A tyrosine sits beside a threonine-bearing loop at one end of the binding site on this target, a putative auto-transporter adhesin head GIN domain-containing protein from Flavobacteriaceae. A 63-residue minibinder lays two helices across the site's strands and loops. All structures and outcomes here are computed, and none has been checked by experiment.

Target sequence: MKKIGLVLTLICTLFINAQDSIEKQVGEFSTVKVFDLIHLKMMASDENKVVISGKNRNDVEVVNNNGKLKIRMNLRESYDGDDTVVILYFTTVDEIDANEGAKVTVKETIKQYEIDLRVQEGAEITADLESTYANFRAVTGGIINSTGSSKNQDISIYTGGVFNGKDFITEKTDVSINAAGEAYIHATESANARIKAGGNVYIYGKPKQVEESTILGGKIKRM

Starting binder: MTEEELRAFQQPFIEGKREAQRRLLELFEESGITDDDLLSDLFDEITDYFTDLEIRATRLLFR

Each variant mutates the working design, meaning the best binder so far.

## Position 47

Is the T47→N variant going to bind the target worse? No, it is predicted to bind better. On the binder's second helix, T47 only grazes target F35, N99 and E100. Asparagine extends an amide that hydrogen bonds to target N99, which probably explains the gain, although contacts also shift near the binder's C-terminus. N47 joins the working design.

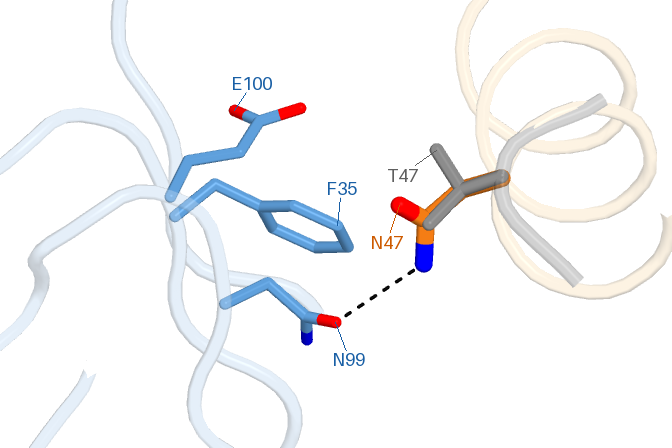
T47→N near target F35, N99 and E100, with the old side chain gray, the new one orange and target residues blue. Dashes in these pictures mark polar contacts in a single prediction; the discussion ignores those that don't recur across predictions.

## Positions 9, 14 and 58

Is F9→Y + I14→N + T58→I worth synthesizing if my goal is tighter binding? No, it is predicted to bind far worse. On the first helix, F9 rests against target T159 and I14 against target E121 and T140, while T58 on the second meets target A179. The variant cannot be placed reliably on the target, and no single mutation can be blamed.

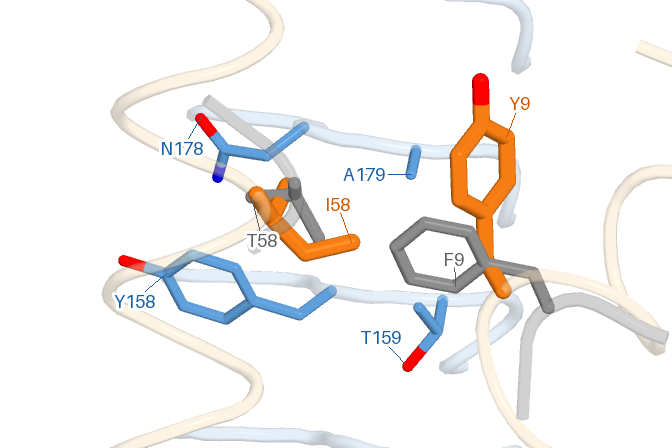
T58→I and F9→Y with target Y158, T159, N178 and A179.

## Position 59

Is R59→K likely to make the binder stickier? No, predicted binding is about unchanged. In the working design, R59 on the second helix has no lasting target contact. Lysine keeps the positive charge and leans on target Y158, but brings no evident advantage, so R59 stays.

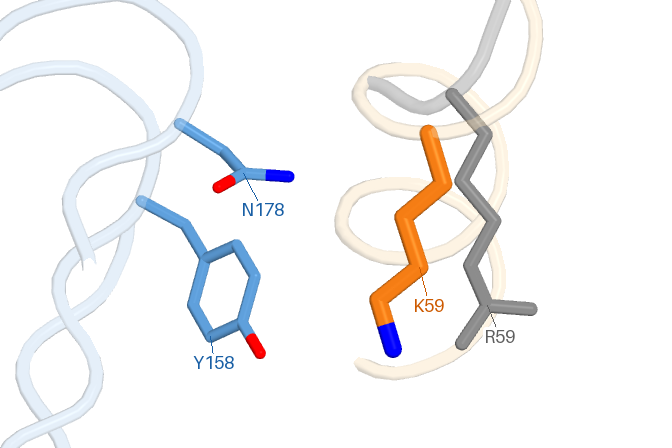
R59→K beside target Y158 and N178.

## Position 21

Will the Q21→N variant bind worse? Yes, the prediction is worse. Neither amide holds a target contact from this first-helix position. Elsewhere, binder I33 loses its backbone hydrogen bond to target R76, which binder L25 now touches. The shorter side chain may act indirectly, but its own contacts offer no explanation.

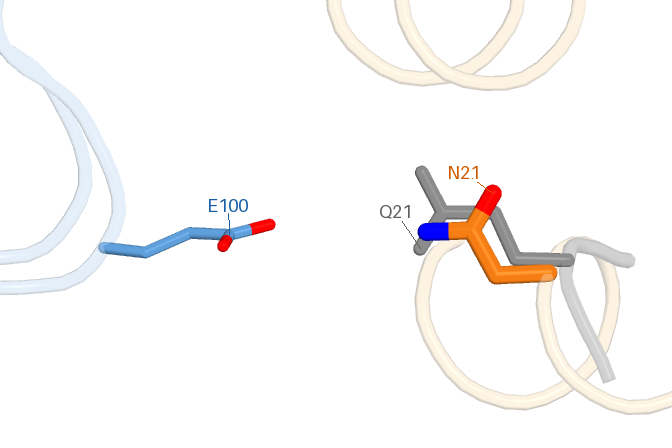
Q21→N with target E100.

## Position 33

Is I33→M worth making for tighter binding? Probably not, as computed binding looks unchanged. This residue, in the loop between the binder's helices, hydrogen bonds to target R76 through its backbone. Methionine keeps that bond, which plausibly explains why the side chain swap matters little. I33 is retained.

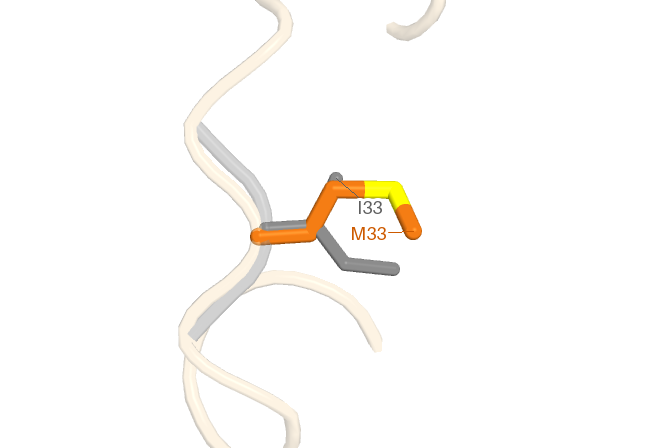
I33→M, with no target residue close enough to be drawn.

## Position 55

Would I55→Y make the binder stickier? No, it is expected to be far less sticky. From the second helix, I55 nestles against target R137, V139 and Y158, whereas tyrosine keeps only Y158. Binder E54 and T58 also lose packing against target T140 and A179, respectively. The ring seems to fit poorly, and new hydrogen bonds from binder N47 and T51 to target Q120 do not compensate.

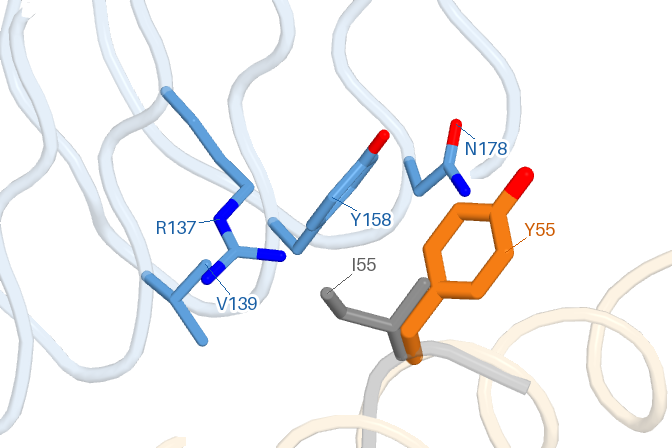
I55→Y among target R137, V139, Y158 and N178.

## Position 58

Is T58→H going to weaken binding? Yes, the predicted loss is large. Threonine touches target A179, and histidine adds target T159 and N178, while binder L61 loses its hold on A179. The ring may crowd this spot or bury polar atoms without partners, so touching more of the target need not help.

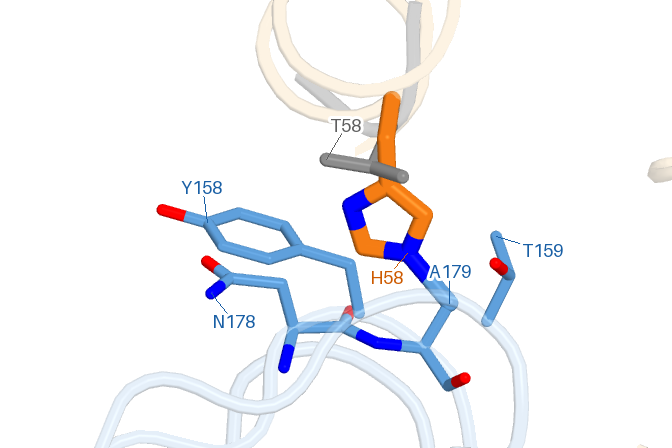
T58→H with target Y158, T159, N178 and A179.

## Position 54

Does E54→D merit synthesis as a tighter binder? No, its modelled binding is far worse. E54, on the second helix, lies against target T140 and T159 and hydrogen bonds to both. Aspartate keeps the charge and those bonding partners, with packing shifted from target T140 to V139. The contacts hardly explain so large a loss, though the shorter reach may strain the bonds.

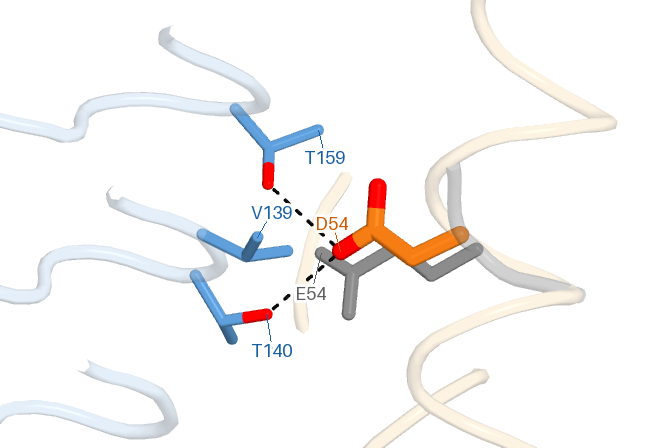
E54→D beside target V139, T140 and T159.

## Position 58 again

Is T58→A likely to make the binder stickier? No, it is predicted to bind about equally. Alanine touches target Y158 instead of A179, and binder R59 gains packing and a hydrogen bond with that tyrosine, while binder T51 leaves target V139. This position apparently accepts a small side chain more readily than a bulky one. The working design keeps T58.

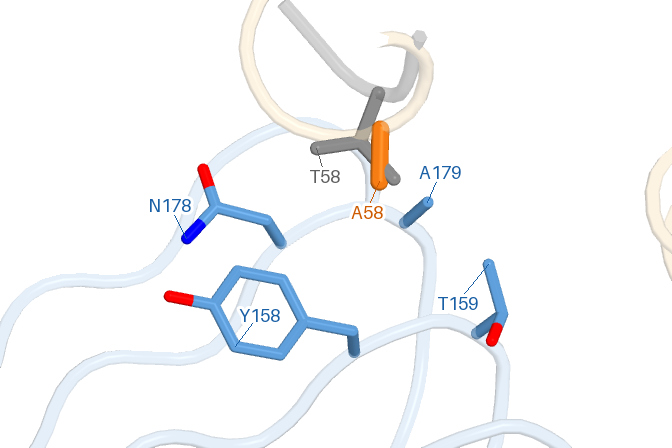
T58→A with target Y158, T159, N178 and A179.

## Position 55 again

Is the I55→V variant going to bind worse? Yes, weaker binding is predicted. One carbon smaller, valine still meets target V139 and Y158 but no longer reaches R137. Tyrosine also loses that contact, which suggests that isoleucine has the size and shape to span this patch.

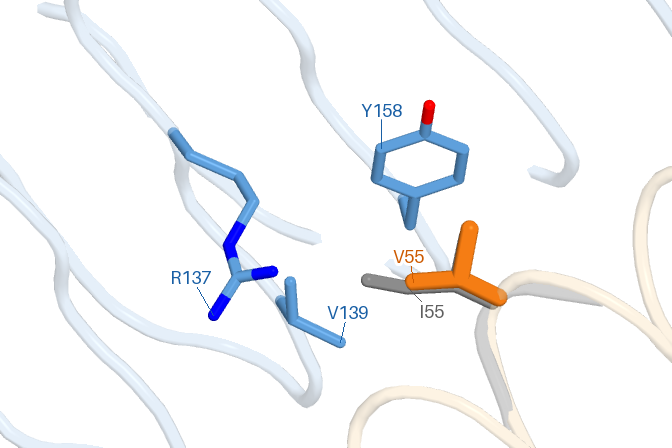
I55→V against target R137, V139 and Y158.

## Positions 10, 14 and 54

Is Q10→F + I14→R + E54→N worth synthesizing for a tighter grip? No, it is expected to bind far worse. Binder Q10 and E54 normally hydrogen bond to target T159, Q10 reaching its backbone, and both join binder I14 around target T140. Phenylalanine's side chain cannot make such a bond, arginine adds charge and asparagine shortens the reach. No dependable bound arrangement emerges, and the three effects cannot be separated.

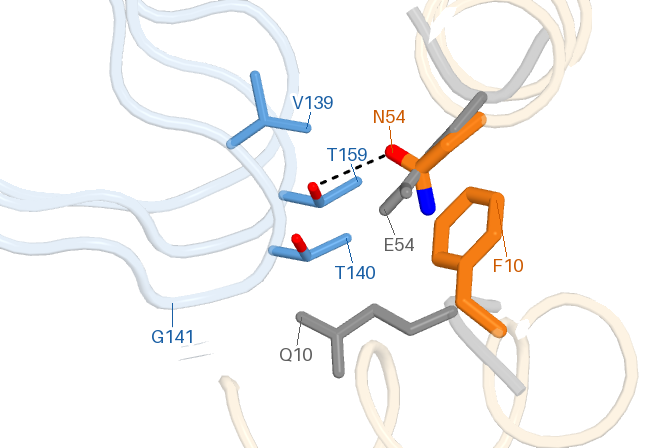
E54→N and Q10→F near target V139, T140, G141 and T159.

## Position 17

Could K17→E make the binder stickier? No, it is predicted to be less sticky. K17 on the first helix forms salt bridges with target E100 and E121. Glutamate puts a negative charge beside those acids, probably turning attraction into repulsion. Binder I14 also loses touch with target E121, and binder N47 loses its bond to target N99.

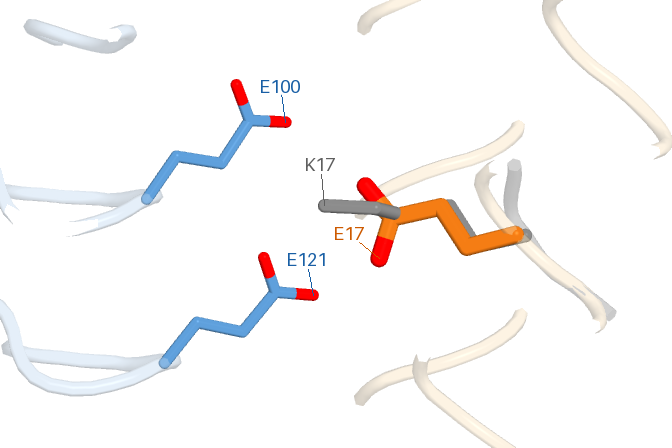
K17→E with target E100 and E121.

## Position 54 again

Will E54→S bind the target worse? Yes, far worse in the prediction. Serine merely brushes target V139, giving up glutamate's hydrogen bonds and packing with target T140 and T159. Taken with the aspartate result, this suggests that the position needs glutamate's length, and that charge alone is not enough.

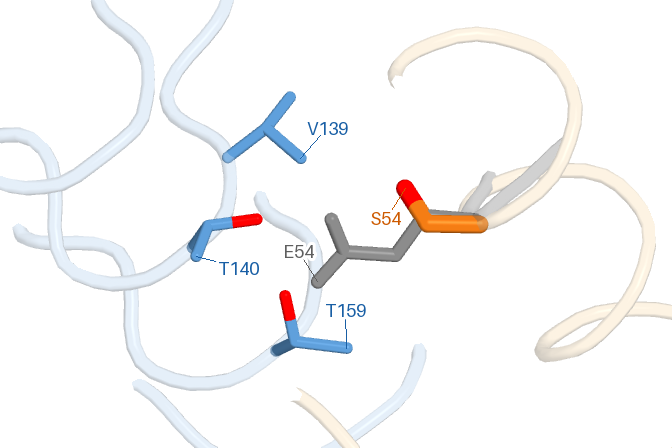
E54→S near target V139, T140 and T159.

## Positions 41, 58 and 63

Is D41→N + T58→A + R63→Q worth synthesizing if I want tighter binding? Yes, likely so, since predicted binding improves. On the second helix, N41 keeps aspartate's hydrogen bond to target N65 and replaces the salt bridge to target K70 with a hydrogen bond. A58 trades target A179 for Y158 and N178, and binder R59 again engages that tyrosine. At the binder's tail, Q63 skims target K196, where arginine had no stable contact.

T58→A alone makes little difference, so the gain presumably involves one or both of the other mutations. All three enter the working design.

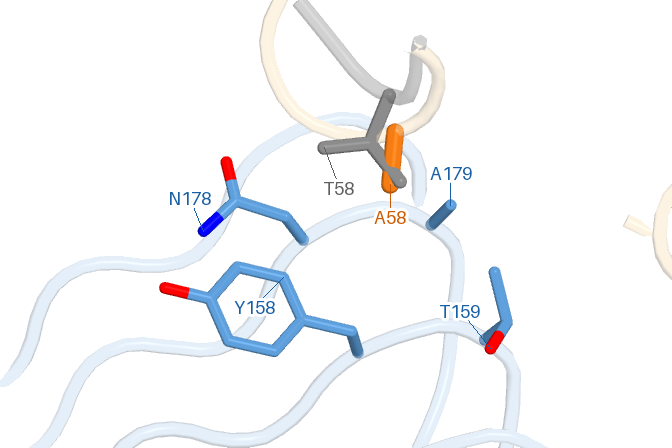
T58→A beside target Y158, T159, N178 and A179.

## Position 40

Is S40→V likely to make the binder stickier? Yes, it is predicted to be stickier. In the working design, S40 on the second helix sits at the fringe of target K70, R72 and L75. Valine packs against all of them, plus target E61 and V63. It probably fills a hollow lined by nonpolar side chains and the carbon stems of charged ones.

Nearby, binder D44 swaps a salt bridge from target K68 to K70 and meets target F35, while binder N41 exchanges its hydrogen bond to target N65 for packing. V40 is carried forward.

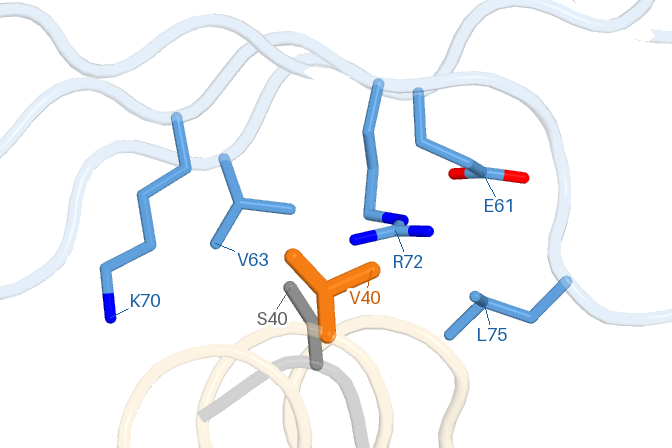
S40→V among target E61, V63, K70, R72 and L75.

## What the target wants

The best design overall carries S40→V + D41→N + T47→N + T58→A + R63→Q. It is predicted to bind far better than the start, with a confidently modelled interface.

Final binder: MTEEELRAFQQPFIEGKREAQRRLLELFEESGITDDDLLVNLFDEINDYFTDLEIRAARLLFQ

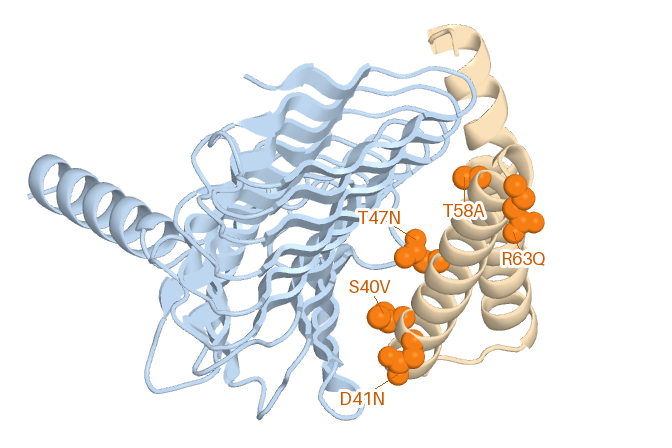
The whole final complex, with the target pale blue, the binder pale orange and side chains that differ from the start as orange spheres.

The predictions favor glutamate at binder position 54 to reach target T140 and T159, isoleucine at 55 to span target R137, V139 and Y158, and a positive charge at 17 facing target E100 and E121. They also favor a compact hydrophobic valine at binder position 40 and a hydrogen-bonding asparagine at 47. Binder position 58 suits a small residue such as alanine or threonine, while N41 and Q63 are supported only as part of a combination. Conservative swaps are tolerated at binder positions 33 and 59.

In the binder, the predictions argue against shortening E54 or Q21, replacing I55 with a ring or a smaller side chain, putting histidine at 58, and reversing the charge of K17.